Biochemist: The target is a helix-turn-helix domain protein: MDKEIFVQNIKIYCALKGVKPTVACRESGVGTSFISDINRGQIPSVAKVQQLAQYLGCTVSDLLGETKAADQPAGSQDMFMELYKSLPPDRQLKAYLELLNLRGKE

The starting nanobody, numbered sequentially along its chain, is: QVQLVESGGALVQPGGSLRLSCAASGFTSDDRVERWYRQAPGKEREWVAGMISSRGITSYEDSVKGRFTISRDDARNTVYLQMNSLKPEDTAVYYCNVEQGRQYWGQGTQVTVSS

In silico complex, binder last:
Amino acid sequence: MDKEIFVQNIKIYCALKGVKPTVACRESGVGTSFISDINRGQIPSVAKVQQLAQYLGCTVSDLLGETKAADQPAGSQDMFMELYKSLPPDRQLKAYLELLNLRGKE
Amino acid sequence: QVQLVESGGALVQPGGSLRLSCAASGFTSDDRVERWYRQAPGKEREWVAGMISSRGITSYEDSVKGRFTISRDDARNTVYLQMNSLKPEDTAVYYCNVEQGRQYWGQGTQVTVSS
């Protein structure tokens, strides 16, 4: 776990929810020293990381900064690409042309 | 002068869909945080969704995950909330919020989900 990335992601998702990181740590139940302990080199428990992620409306993977693994789809974009790739090549081309048409030119 | 104007609130039946719009003007860059909140009668205002669209990052309150989608149309400078599978407990005044240095709020738009 890269602690600088982890702490930065906590701050990003706090910003999305419009709360200060200290408020998020208190309200999620992980404790107000959670971030400072991590900055001092403490490794957080998985349970606390999950509590904070749930409070912030994201996943443990989002906080850790992990790239989505090929075997663990995590969002609608991944599901779209899986569906698209399952189409025969002629239908893939048709889908691509429809997306170009919907995008328009401005 | 920064302004936010919500629209799209309506009365819908359970299971229905709505798209809320928040037209933004007066912002000087794309690097901002866009959010939706809602407030039901007699309750505190609650966060629903947030986005940093310049970074492609979104998050949602648990009760709306999979049903609501926050997005932005950069050409129109408009933030959207697509609401699907609406439930009576989604009934509230919905507020657009944008943060860029300061926080800015819209006036709110009423969503009522009732049979």
């Amino acid at each position: 776990m890269d602690k600088e990335i982890f702490v930065q992601n906590i701050k990003i998702y706090c910003a999305l929810k419009g709360v200060k990181p200290t408020v998020a740590c208190r309200e999620s139940g992980v404790g107000t020293s959670f971030i400072s302990d991590i900055n001092r080199g403490q490794i957080p428990s998985v349970a606390k990381v999950q509590q904070l992620a749930q409070y912030l409306g994201c996943t443990v993977s989002d906080l850790l900064g992990e790239t989505k693994a090929a075997d663990q789809p995590a969002g609608s974009q991944d599901m779209f690409m899986e569906l698209y790739k399952s189409l025969p090549p002629d239908r893939q081309l048709k889908a691509y042309l429809e997306l170009l048409n919907l995008r328009g030119k401005e | 002068q920064v302004q936010l104007v919500e629209s799209g609130g309506a009365l819908v039946q359970p299971g229905g869909s709505l798209r809320l719009s928040c037209a933004a003007s007066g912002f000087t860059s794309d690097d901002r945080v866009e959010r939706w909140y809602r407030q039901a009668p007699g309750k505190e205002r609650e966060w629903v969704a947030g986005m940093i669209s310049s970074r492609g990052i979104t998050s949602y309150e648990d009760s709306v995950k999979g049903r609501f989608t926050i997005s932005r149309d950069d050409a129109r400078n408009t933030v959207y909330l697509q609401m699907n599978s609406l439930k009576p407990e989604d009934t509230a005044v919905y507020y657009c919020n944008v943060e860029q240095g300061r926080q800015y709020w819209g006036q709110g738009t009423q969503v009522t989900v009732s049979s």

Structural biologist: All structures and outcomes here are computed predictions, untested by experiment.

Biochemist: The first trial is V33I+I52K. Binder V33 in CDR1 and I52 in CDR2 both rest against target L16. What happens?

Structural biologist: The modelled interface improves, making this the running best. I33 lies against target A15, K52 only grazes L16, and binder Y60 gains a backbone-to-backbone hydrogen bond with target G57. Isoleucine's extra carbon may help it reach A15, but neither substitution is tested alone.

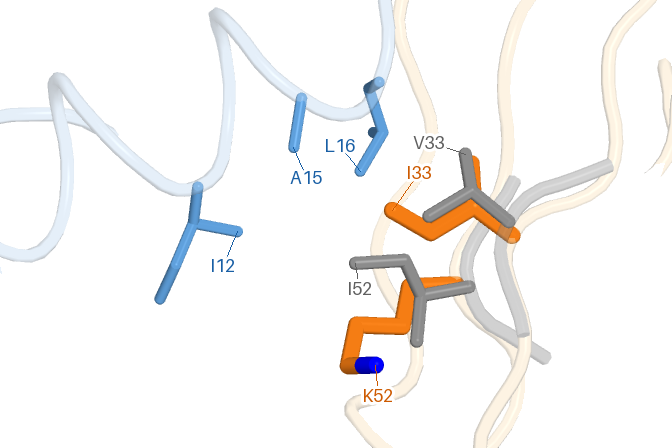
V33I+I52K near target I12, A15 and L16, with old side chains gray, new ones orange and target residues blue. The close-ups each come from a single predicted structure, whose polar contacts are dashed; a bond that most other predictions lack is treated as absent in the text.

Biochemist: What about I33V+K52L+S59I? Besides those two positions, it changes S59 in CDR2, which touches target Y13 and G57.

Structural biologist: It is far inferior by the score. V33 returns to L16, L52 brushes target I12 and L16, and I59 meets target Y13, L16 and K17. Binder Y60 loses its bond, as does binder R35 with the L16 backbone. The added hydrophobic contact apparently cannot compensate.

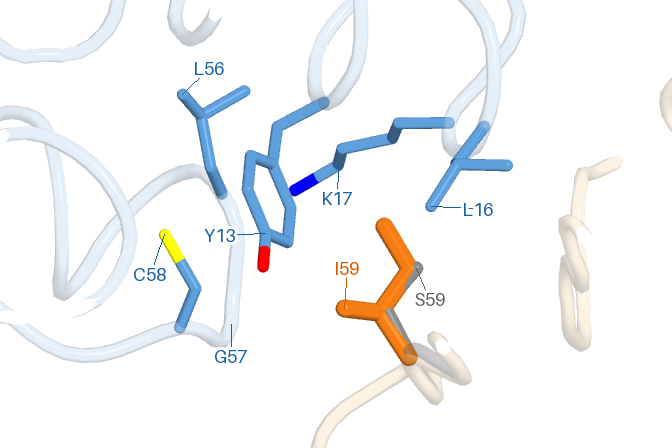
S59I near target Y13, L16 and K17, with the old binder laid onto the new pose.

Biochemist: Next is D30N+I57R+Q103E. Binder I57 in CDR2 lies against target I12 and L16, while D30 in CDR1 and Q103 in CDR3 make no lasting contact.

Structural biologist: Together they are predicted to be helpful, and all enter the running best. The pose shifts, R57 hydrogen-bonds to target N9 while still touching I12, and I33 adds contact with L16. Arginine plausibly suits this spot by offering both a nonpolar stem and a polar tip, though the other two substitutions could contribute without touching the target.

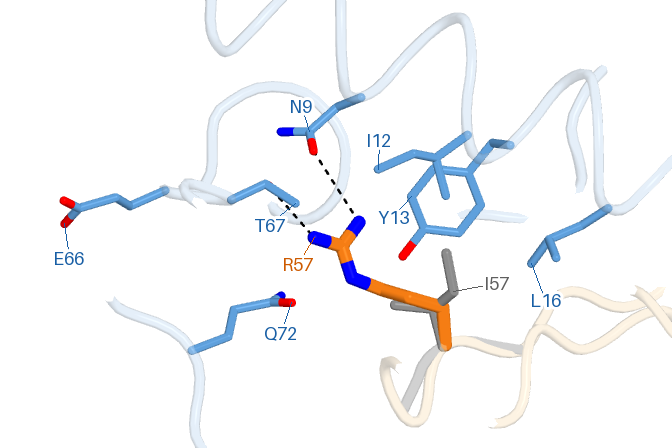
I57R near target N9, I12, Y13 and L16, with the old binder laid onto the new pose.

Biochemist: And G50L+K52L+R57K? Binder G50, in CDR2, and K52 both skim target L16, and R57 holds N9 and I12.

Structural biologist: The modelled interface deteriorates sharply. No reliable placement emerges, so there are no new contacts to read. Leucine may crowd a space that only glycine fits, or lysine may be a poor stand-in for arginine's hydrogen bonding.

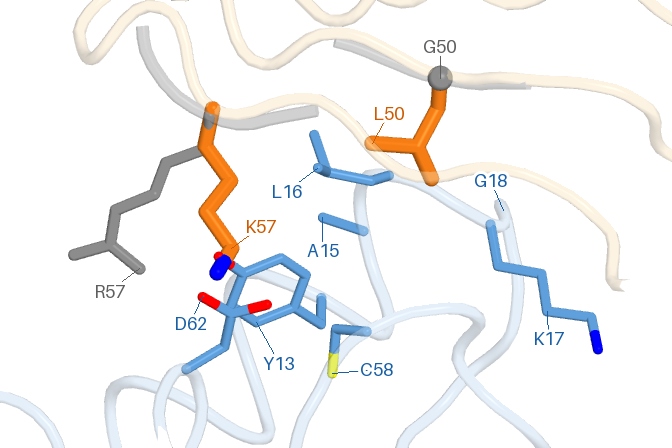
R57K and G50L near target Y13, A15 and L16, with the variant laid onto the earlier pose.

Biochemist: G50K+S54E+R55Q stays within CDR2. G50 is beside target L16, S54 has no regular partner, and R55 brushes target D78.

Structural biologist: That set is predicted to be very harmful. The binder's position becomes uncertain. Replacing G50 is the feature shared with the previous trial, which suggests that space there is tight.

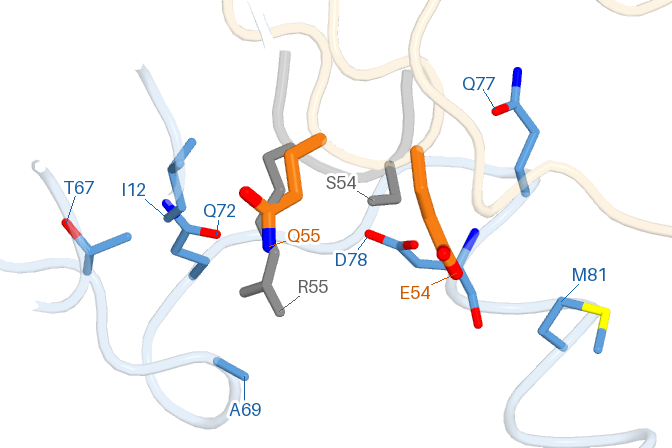
R55Q and S54E near target I12, Q77 and D78, with the variant laid onto the earlier pose.

Biochemist: How does S53K+S59T fare? Binder S53 in CDR2 has no stable contact, and S59 sits against target Y13 and G57.

Structural biologist: It is inferior by the score. In a shifted pose, T59 touches Y13 and L16 and hydrogen-bonds to the backbone of target L56 and G57. Binder K65 also bonds to G57, but Y60 no longer does, and K53 finds no partner. Perhaps the backbone pairing matters more than the bonds that replace it.

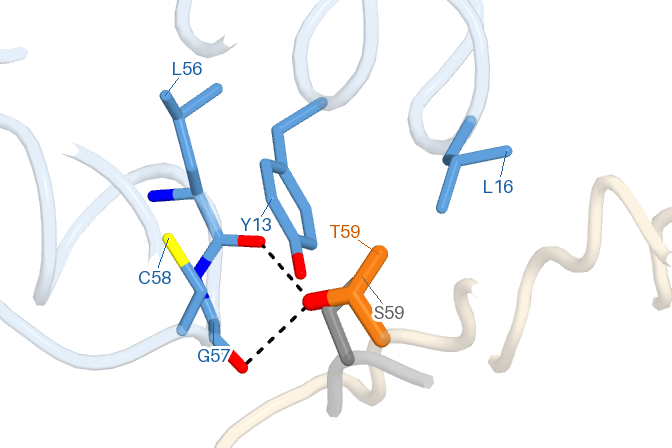
S59T with target Y13, L16, L56 and G57.

Biochemist: N30D+K52I+R57I restores three starting residues. Binder N30 is without a partner, K52 grazes target L16, and R57 engages N9 and I12.

Structural biologist: The modelled interface deteriorates. The pose moves, I52 meets L16, I57 covers target I12, Y13 and L16, and D30 brushes target K105. The N9 bond is gone, along with I33's contact with L16. An all-hydrophobic approach to this helix seems less suitable than one that includes a hydrogen bond.

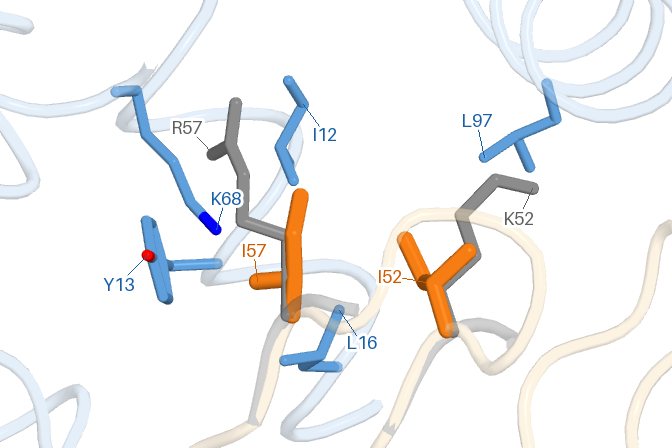
R57I and K52I near target I12, Y13 and L16, with the old binder laid onto the new pose.

Biochemist: Then comes G50R+R55N+R57L, altering the light contacts with target L16 and D78 and the residue that bonds to N9.

Structural biologist: By the score, it is far inferior. The prediction cannot place the binder with confidence. Arginine adds considerable bulk at position 50, and leucine's side chain cannot hydrogen-bond to N9, so either could be responsible.

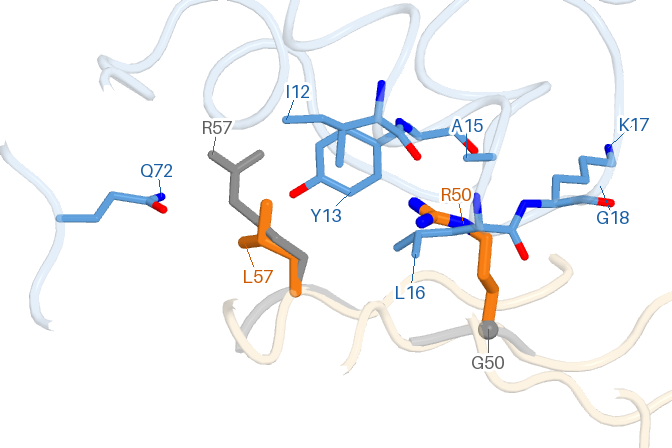
R57L and G50R near target I12, Y13 and L16, with the variant laid onto the earlier pose.

Biochemist: What does R57G+S59N do? Binder R57 contacts target N9 and I12, and S59 contacts target Y13 and G57.

Structural biologist: The pair is predicted to be strongly harmful. No dependable complex appears. Glycine removes the whole side chain facing N9 and I12, while asparagine enlarges position 59, probably disturbing two neighboring anchors at once.

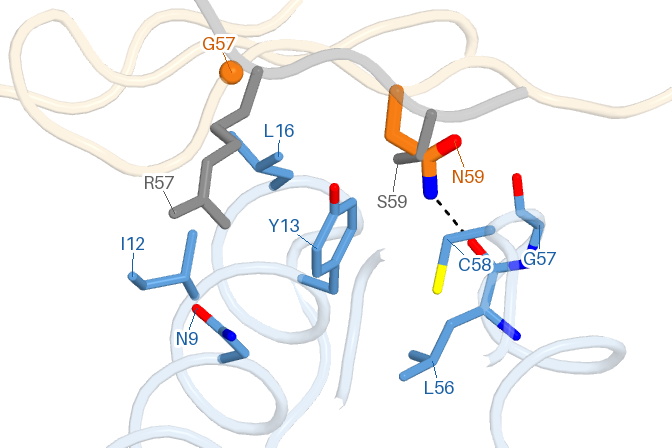
S59N and R57G with target N9, I12, Y13 and G57.

Biochemist: S53T+R57Y+S59H changes those same two contact residues, plus binder S53, which has no consistent partner.

Structural biologist: Here the modelled interface deteriorates greatly. In a shifted pose, Y57 bonds to target N9 and touches I12 and Y13. H59 lies against target Y13, L16, G57 and C58 and bonds to the L56 backbone, while T53 stays free. Binder K65 gains a bond to G57, but the R35 bond to L16 and the Y60 pairing disappear. Keeping a bond to N9 does not seem enough when those are lost.

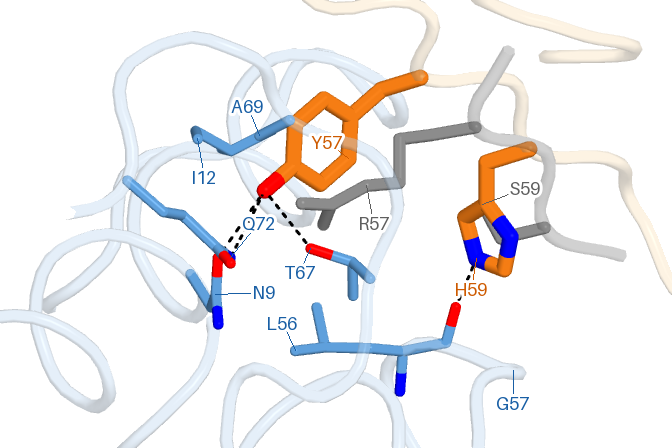
R57Y and S59H with target N9, I12, L56 and G57.

Biochemist: Now N30V+R55L+Q100L. Binder R55 only brushes target D78, and neither N30 nor Q100, in CDR3, makes regular contact.

Structural biologist: This design is superior by the score and becomes the running best. The pose shifts and L55 settles against target I12, plausibly trading a marginal charged contact for a hydrophobic one. V30 and L100 have no steady partners, so contacts cannot explain any part they play.

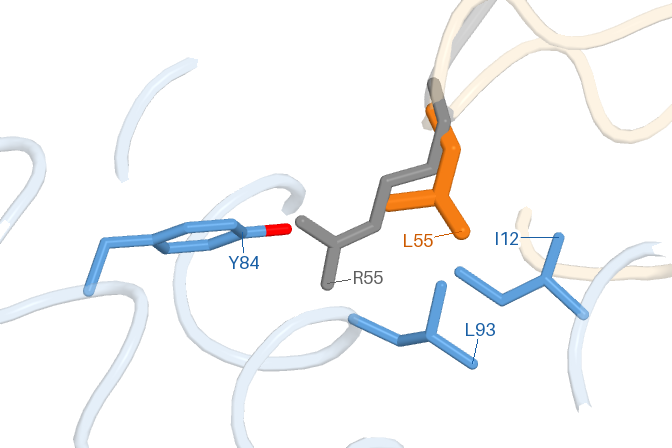
R55L near target I12, Y84 and L93, with the old binder laid onto the new pose.

Biochemist: What of I33F+L55V? Binder I33 rests on target A15, and L55 on target I12.

Structural biologist: These substitutions are predicted to be harmful. F33 spans A15 and L16, but the pose moves, V55 loses contact, and binder R57 gives up its bond to N9. Valine may be too short to reach I12, or the aromatic ring may displace the binder.

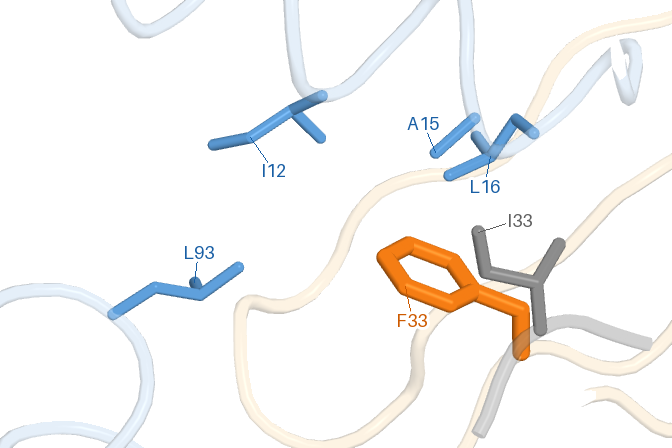
I33F with target I12, A15 and L16.

Biochemist: And G50L+L55I, where binder G50 skims target L16 and L55 touches I12?

Structural biologist: The result is far inferior by the score, with no trustworthy placement. Since leucine to isoleucine is a modest change, crowding at position 50 is the likelier cause, although the different branching could matter.

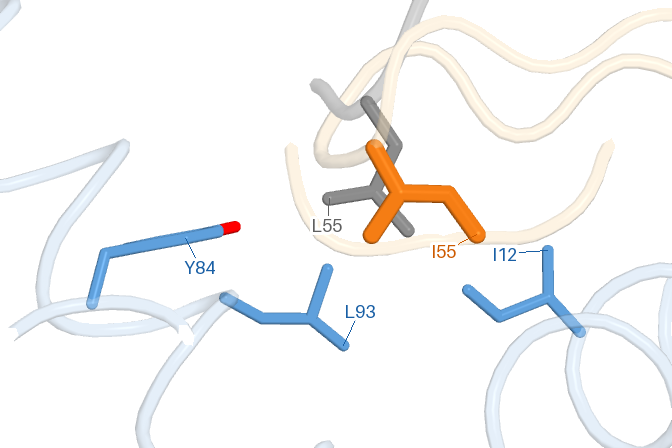
L55I near target I12, Y84 and L93, with the variant laid onto the earlier pose.

Biochemist: Consider R35I+K52Y+R57S. Binder R35 in CDR1 bonds to the backbone of target A15 and L16 and touches G18. K52 grazes L16, and R57 engages N9, I12 and now Y13.

Structural biologist: The modelled interface deteriorates severely, and the binder has no well-defined position. Arginine can donate hydrogen bonds to exposed backbone carbonyls at a helix end, which isoleucine's side chain cannot. That may be the reason, but the other two substitutions cloud it.

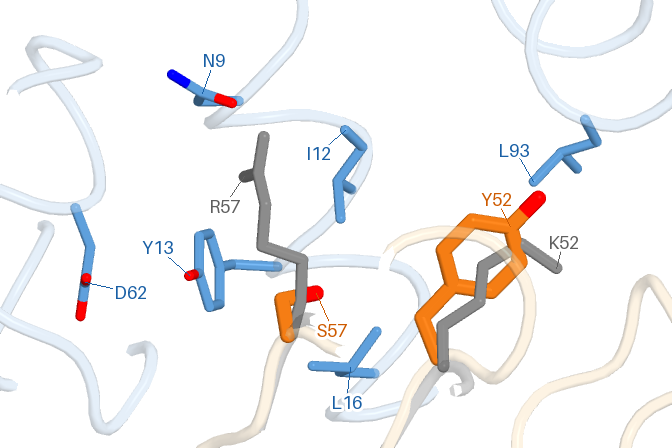
R57S and K52Y near target N9, I12, Y13 and L16, with the variant laid onto the earlier pose.

Biochemist: How about S29V+G50V+S54W? Binder S29 in CDR1 and S54 lack stable contacts, and G50 lightly touches target L16.

Structural biologist: The combination is predicted to be very harmful, leaving the complex unresolved. Even valine may be too large at position 50, though the bulky tryptophan could also interfere.

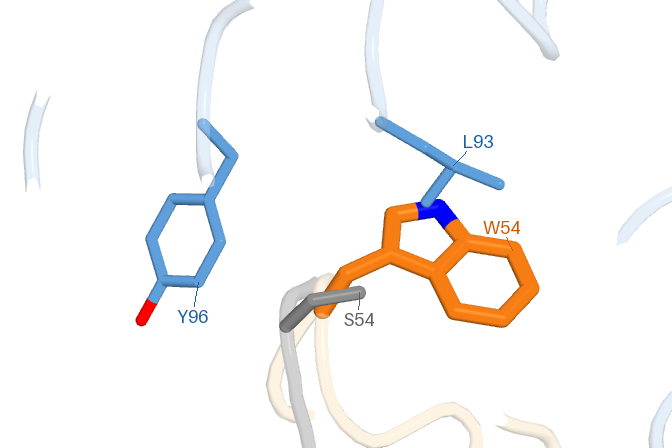
S54W near target L93 and Y96, with the variant laid onto the earlier pose.

Biochemist: And D31T+R35M+S54T? Binder D31 in CDR1 and S54 have no regular partners, while R35 contacts target A15, L16 and G18.

Structural biologist: It is greatly inferior by the score, again without a credible placement. Methionine offers a long, flexible chain but no comparable hydrogen-bond donors, suggesting that arginine's polar tip is what counts.

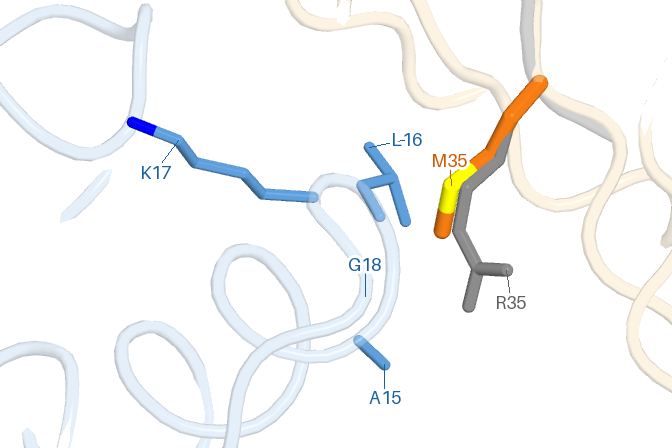
R35M near target A15, L16, K17 and G18, with the variant laid onto the earlier pose.

Biochemist: Which design is best overall?

Structural biologist: The one from the eleventh trial, carrying D30V+V33I+I52K+R55L+I57R+Q100L+Q103E relative to the start. It is far superior to the start by the score, although its predicted interface is only moderately confident.

Its sequence is: QVQLVESGGALVQPGGSLRLSCAASGFTSVDRIERWYRQAPGKEREWVAGMKSSLGRTSYEDSVKGRFTISRDDARNTVYLQMNSLKPEDTAVYYCNVELGREYWGQGTQVTVSS

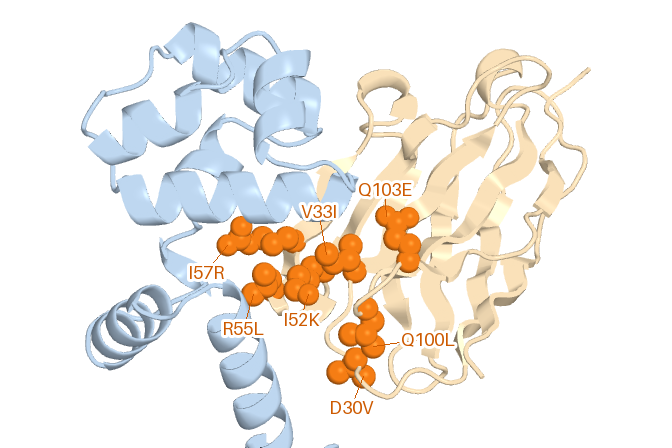
The final complex, with the target pale blue, the binder pale orange and side chains that differ from the start as orange spheres.

Biochemist: So what does this target want from a binder?

Structural biologist: The predictions favor hydrophobic contact along the target helix from N9 to K17, framed by hydrogen bonds. At one end, binder R57 bonds to N9 and lies across I12 and Y13, with leucine at 55 also covering I12. At the other, I33 meets A15, R35 bonds to the A15 and L16 backbone, and framework W47 bonds to the L16 backbone while resting against L16 and K17. Around the target's G57 loop, they favor a small serine at binder position 59, the backbone pairing of framework Y60 and contact from framework K65.

They argue against adding any side chain at binder G50, enlarging S59, or replacing R35 or R57. Those substitutions always come with others, so the blame is inferred. Above all, avoid gaining extra contacts at the expense of the backbone hydrogen bonds to target L16 and G57.